Side-chain changes in a minibinder against molybdopterin synthase

The target is the catalytic subunit of molybdopterin synthase from Rheinheimera.

Target sequence: MPSAPADYQLICRIQHDDFSLEQEYQALLRPDCGAVVLFSGLVREQFQAEPADSLQALELEHYPGMTERAITAIAEQAATRFNVRTITVIHRVGLLSTGAQIVLVGVASAHRADAFSACELIMDFLKNQVPIWKKAHFHSQAQWVDAKATDQAAAARWVQENTL

Starting binder: GLSEEGRRLIEEAEAEFEELRAKLLREVEAKNPNYPKGPRMSLRMLSRLSPESRRQQQEFLNRLWAIARKISRNGEEPPEDLFRMILYLVP

All structures and binding effects described here come from computational prediction, not from experiment.

The first design carries E77Y, and the modelled interface deteriorates. In the parent, meaning the best design so far, this loop glutamate only grazes target Y63. With tyrosine, the binder has no reliable placement on the target. So marginal a contact does little to explain the loss.

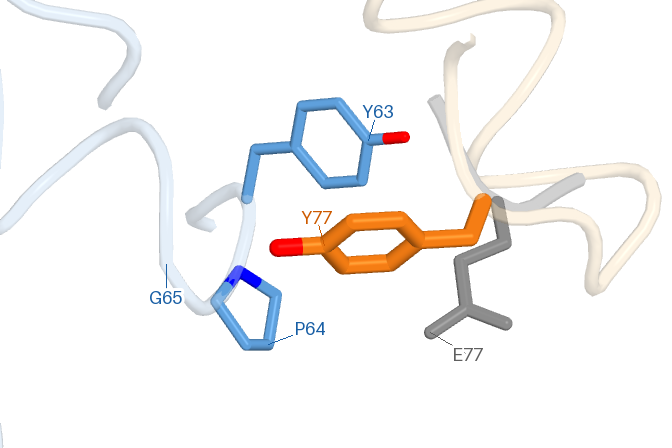
Close-up of E77Y with target Y63, P64 and G65, showing the old side chain in gray, the new one in orange and target residues in blue. Throughout, dashed lines are the polar contacts of just the one model drawn; the description keeps to bonds found in a majority of the models.

R69W, in binder helix 3, leaves predicted binding essentially unchanged. The arginine rests against target W133, while the tryptophan reaches both W133 and W144. Either a flat guanidinium group or an indole can lie against aromatic rings, which may make them interchangeable here. The parent is kept.

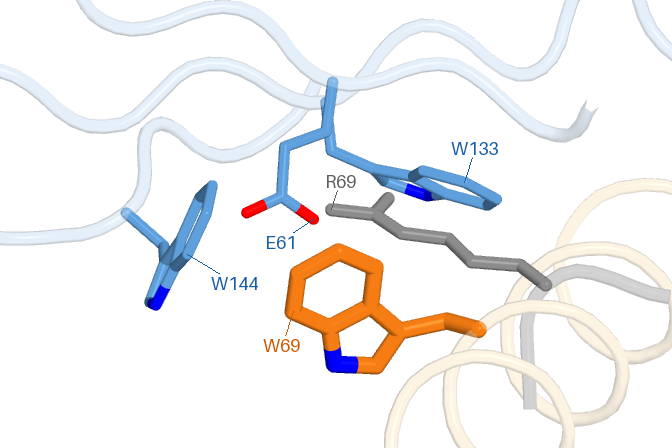
R69W with target E61, W133 and W144.

With L43V + R69A, predicted binding is reduced. The parent's L43, in helix 2, packs against target Q77 and F125 and hydrogen-bonds to Q77 through its backbone, while binder R69 covers target W133. The variant has no dependable pose. Both mutations shorten a contacting side chain, but their effects cannot be separated.

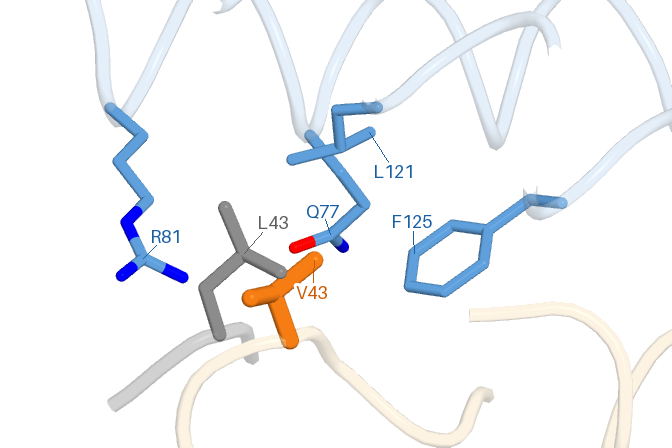
L43V with target Q77, R81, L121 and F125.

Q57I makes no appreciable difference to predicted binding. Neither glutamine nor isoleucine at this helix 3 position holds a lasting contact with the target, so the added hydrophobic surface apparently finds no partner. Binder W65 loses its contact with target A70, and the mutation is not retained.

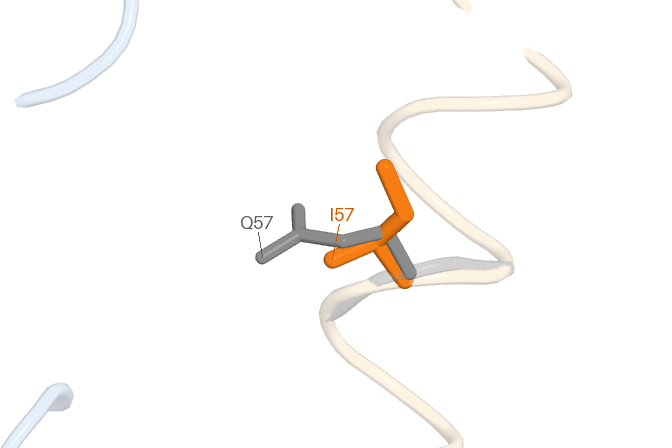
Q57I, with the old binder overlaid on the new pose and no target residue near enough to draw.

The modelled interface deteriorates with E80Y, in helix 4. The parent's glutamate just brushes target R69, and the tyrosine variant cannot be placed with confidence. Removing a negative charge near that arginine or adding a bulky ring could be responsible.

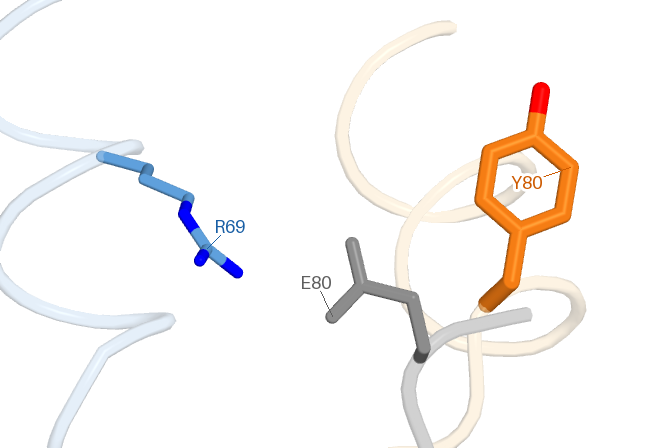
E80Y with target R69.

E80F + L89R also reduces predicted binding. An aromatic ring again replaces the glutamate near target R69, while a charge replaces a helix 4 leucine that has no persistent target contact. No convincing pose emerges. The result resembles that of E80Y, although L89R may contribute. The starting binder remains the parent.

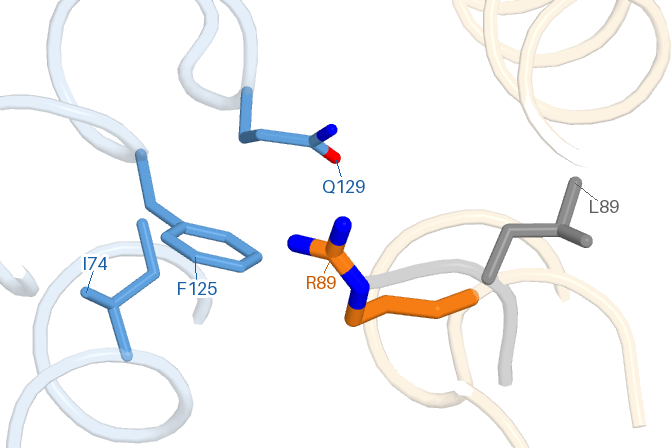
L89R with target I74, F125 and Q129, the variant overlaid on the earlier design's pose.

For Q57K + S72R, both in helix 3, predicted binding is greatly improved. K57 forms a hydrogen bond to target Q129, where the glutamine had no regular partner. R72 keeps the serine's contact with target Y63 and extends it to P64. Elsewhere, binder W65 gains target W133 and binder F83 gains Y63, while binder L82 leaves target M66. Long side chains plausibly help by reaching farther, lysine with a hydrogen-bond donor and arginine with a broad packing surface. Neither mutation can be credited alone, and the pair becomes the new parent.

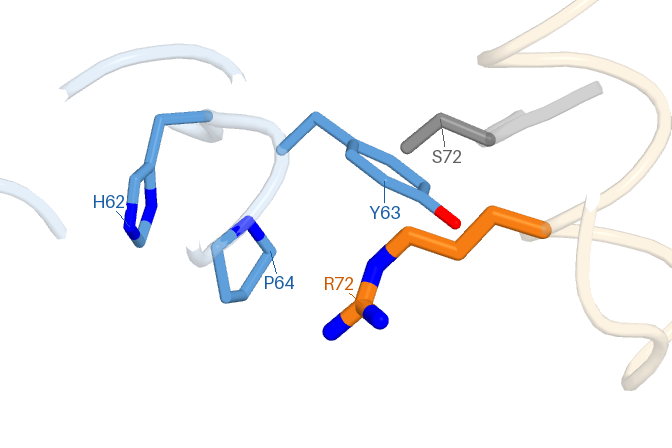
S72R with target H62, Y63 and P64.

Predicted binding is about the same with P78V. Proline and valine both pack against target Y63 from the loop before helix 4. One compact nonpolar side chain seems to stand in for the other, and proline stays.

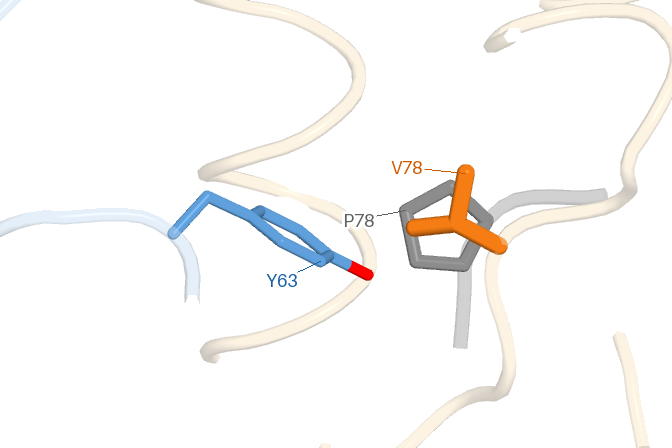
P78V with target Y63.

P91E, at the binder's C-terminus, causes the modelled interface to deteriorate. The glutamate preserves the proline's packing against target F125 and Q129 and even adds a backbone hydrogen bond to target Q77, so lost contacts are not the explanation. One possible cost is the partial desolvation of a carboxylate beside the nonpolar ring of F125.

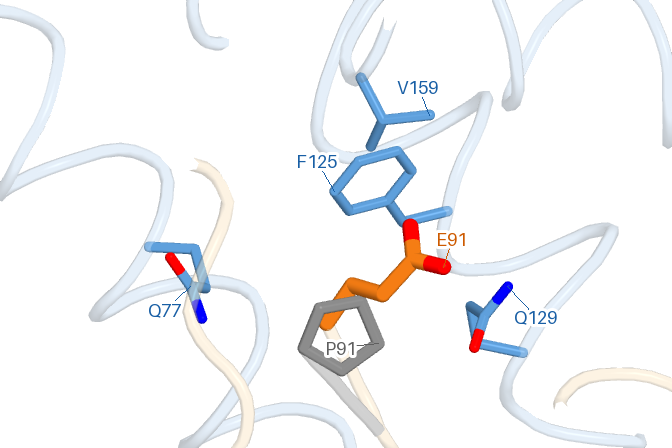
P91E with target Q77, F125, Q129 and V159.

F83L, in helix 4, reduces predicted binding. Phenylalanine packs against both Y63 and M66 of the target, whereas leucine holds only M66. Binder W65 also loses target V130. Hydrophobicity alone appears insufficient here, with the larger ring needed to span the tyrosine and methionine.

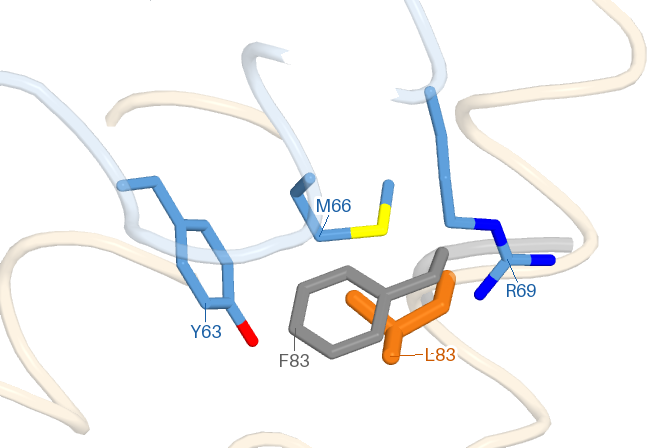
F83L with target Y63, M66 and R69.

With S42F, the modelled interface deteriorates. The serine, in the loop before helix 2, lightly touches target Q77, and phenylalanine finds no stable partner. Nearby packing disappears between binder R40 and target A73, binder L43 and target F125, and binder L46 and target V159. The bulky ring may unsettle this whole segment.

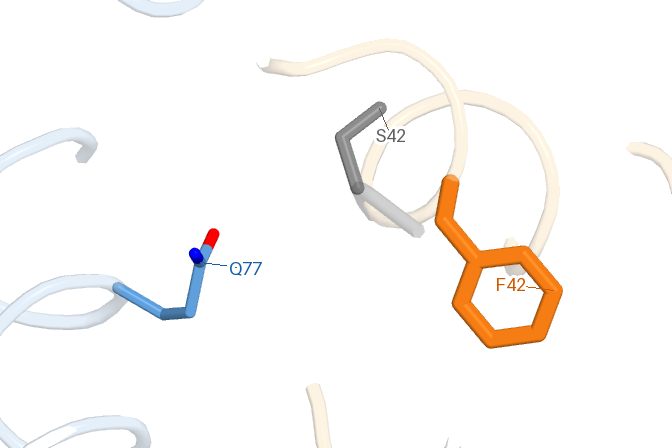
S42F with target Q77.

P91V improves predicted binding. In place of the proline's packing against target F125 and Q129, valine packs against target Q77 and makes a backbone hydrogen bond to Q129. Binder L43 gives up its packing with Q77, and binder R69 with target W144. Since glutamate also gained a backbone bond yet fared worse, valine's advantage may lie in combining a freer backbone with a small, uncharged side chain. It is carried forward.

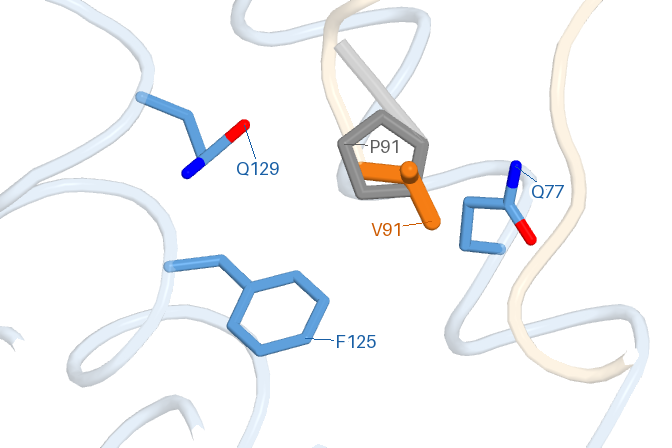
P91V with target Q77, F125 and Q129.

L46F + E80Q leaves predicted binding effectively unchanged. In helix 2, F46 reaches target V159, which the leucine does not consistently touch in this parent. Q80, however, loses the salt bridge that E80 now makes with target R69. Binder Q58, R69 and V90 pick up contacts with target N128, W144 and A70, respectively. Gains and losses may cancel, or each may matter little. Neither mutation is kept.

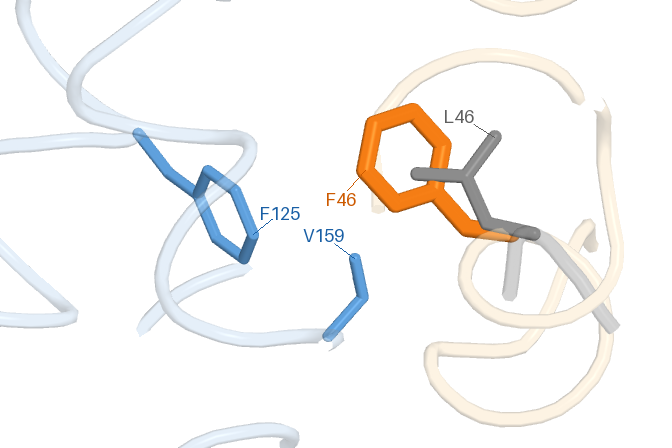
L46F with target F125 and V159.

The modelled interface improves with S42D. Aspartate, like serine, only skims target Q77, but neighboring binder L43 gains a backbone hydrogen bond to that glutamine. A short acidic side chain just ahead of a helix can stabilize its first turn, so the benefit may be indirect. This would also fit the poorer result with phenylalanine, which cannot cap a helix. D42 joins the parent.

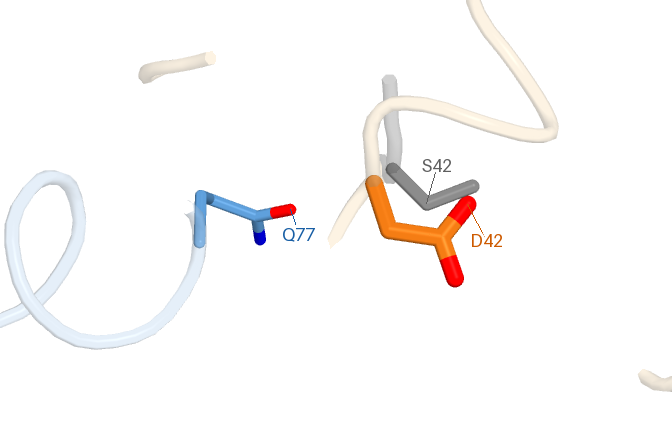
S42D with target Q77.

On introducing P78A, predicted binding is improved. Alanine keeps the packing against target Y63 and adds a backbone hydrogen bond to it. Farther away, binder L43 exchanges its bond to target Q77 and its packing with target R81 for contact with target L164, and binder S47 gains target V159 and L164. Valine at position 78 made no such hydrogen bond, which suggests that alanine's small size, beyond the removal of proline, lets the backbone approach Y63. This design becomes the parent.

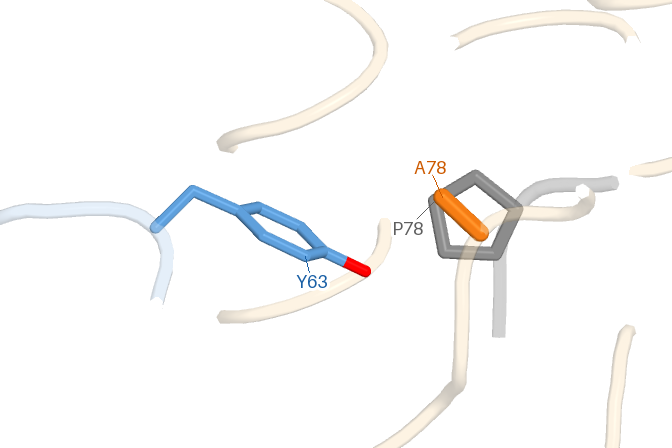
P78A with target Y63.

F83L, made in this newer parent, reduces predicted binding. Leucine contacts target M66 and R69 but gives up the phenylalanine's contact with Y63, and binder S47 loses target L164. The loss of Y63 is common to both F83L designs, strengthening the inference that this contact matters.

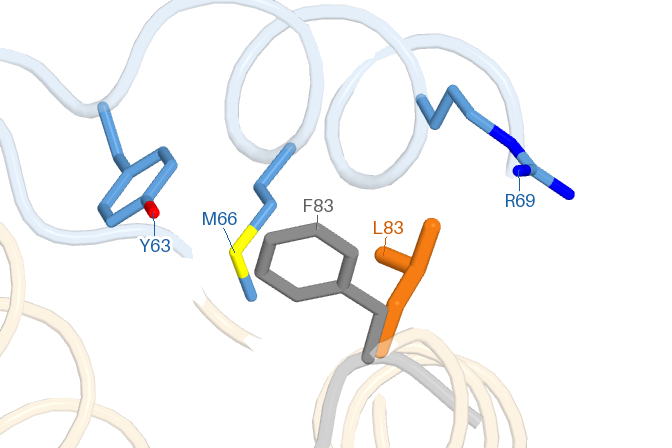
F83L with target Y63, M66 and R69.

With M41V + R44A, predicted binding is largely unchanged. Loop position 41 barely meets target Q77 with either side chain, and alanine in helix 2 removes the faint contacts of R44 with target M1, P2 and L164. Binder L43 regains packing and a backbone hydrogen bond with Q77, while both L43 and binder S47 leave L164. This edge of the interface seems to accept alternative arrangements, and the parent is retained.

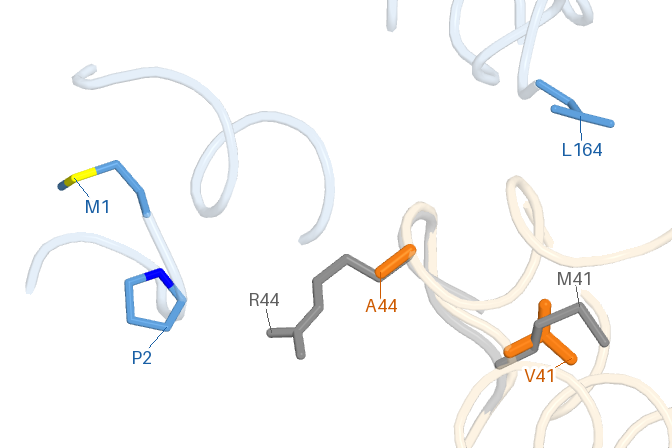
R44A and M41V with target M1, P2 and L164.

The best design overall carries S42D + Q57K + S72R + P78A + P91V. Its interface is confidently modelled, and its predicted binding is greatly improved over the start.

Final binder: GLSEEGRRLIEEAEAEFEELRAKLLREVEAKNPNYPKGPRMDLRMLSRLSPESRRQKQEFLNRLWAIARKIRRNGEEAPEDLFRMILYLVV

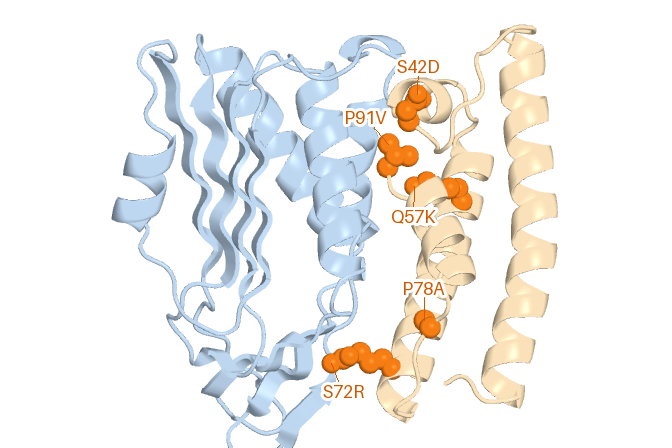
The whole final complex, with the target in pale blue, the binder in pale orange and side chains that differ from the start as orange spheres.

The predictions favor a binder that covers the target's hydrophobic surface around Y63 and M66. Binder position 83 does better with phenylalanine than leucine, spanning both residues, and position 78 suits a small alanine whose backbone can bond to Y63. Binder W65 lies against target M66, A70, V130, P131 and W133, with binder I86 and L87 also covering M66, although these three were never varied. The largest predicted gain comes from a pair of long, basic side chains, binder K57 bonding to target Q129 and binder R72 packing against target Y63 and P64. Binder position 69 accepts arginine or tryptophan against target W133 and W144, and in the final model binder R69 and R73 form salt bridges with target E61.

Around target Q77, F125 and Q129, the predictions favor a small nonpolar valine at binder position 91 and a short acidic aspartate at 42, with binder L43 kept against F125. They disfavor glutamate at 91, aromatic rings at the peripheral binder positions 42, 77 and 80, and shortening binder L43 and R69 together. Added hydrophobic contact alone, as at binder position 69, does not ensure better predicted binding.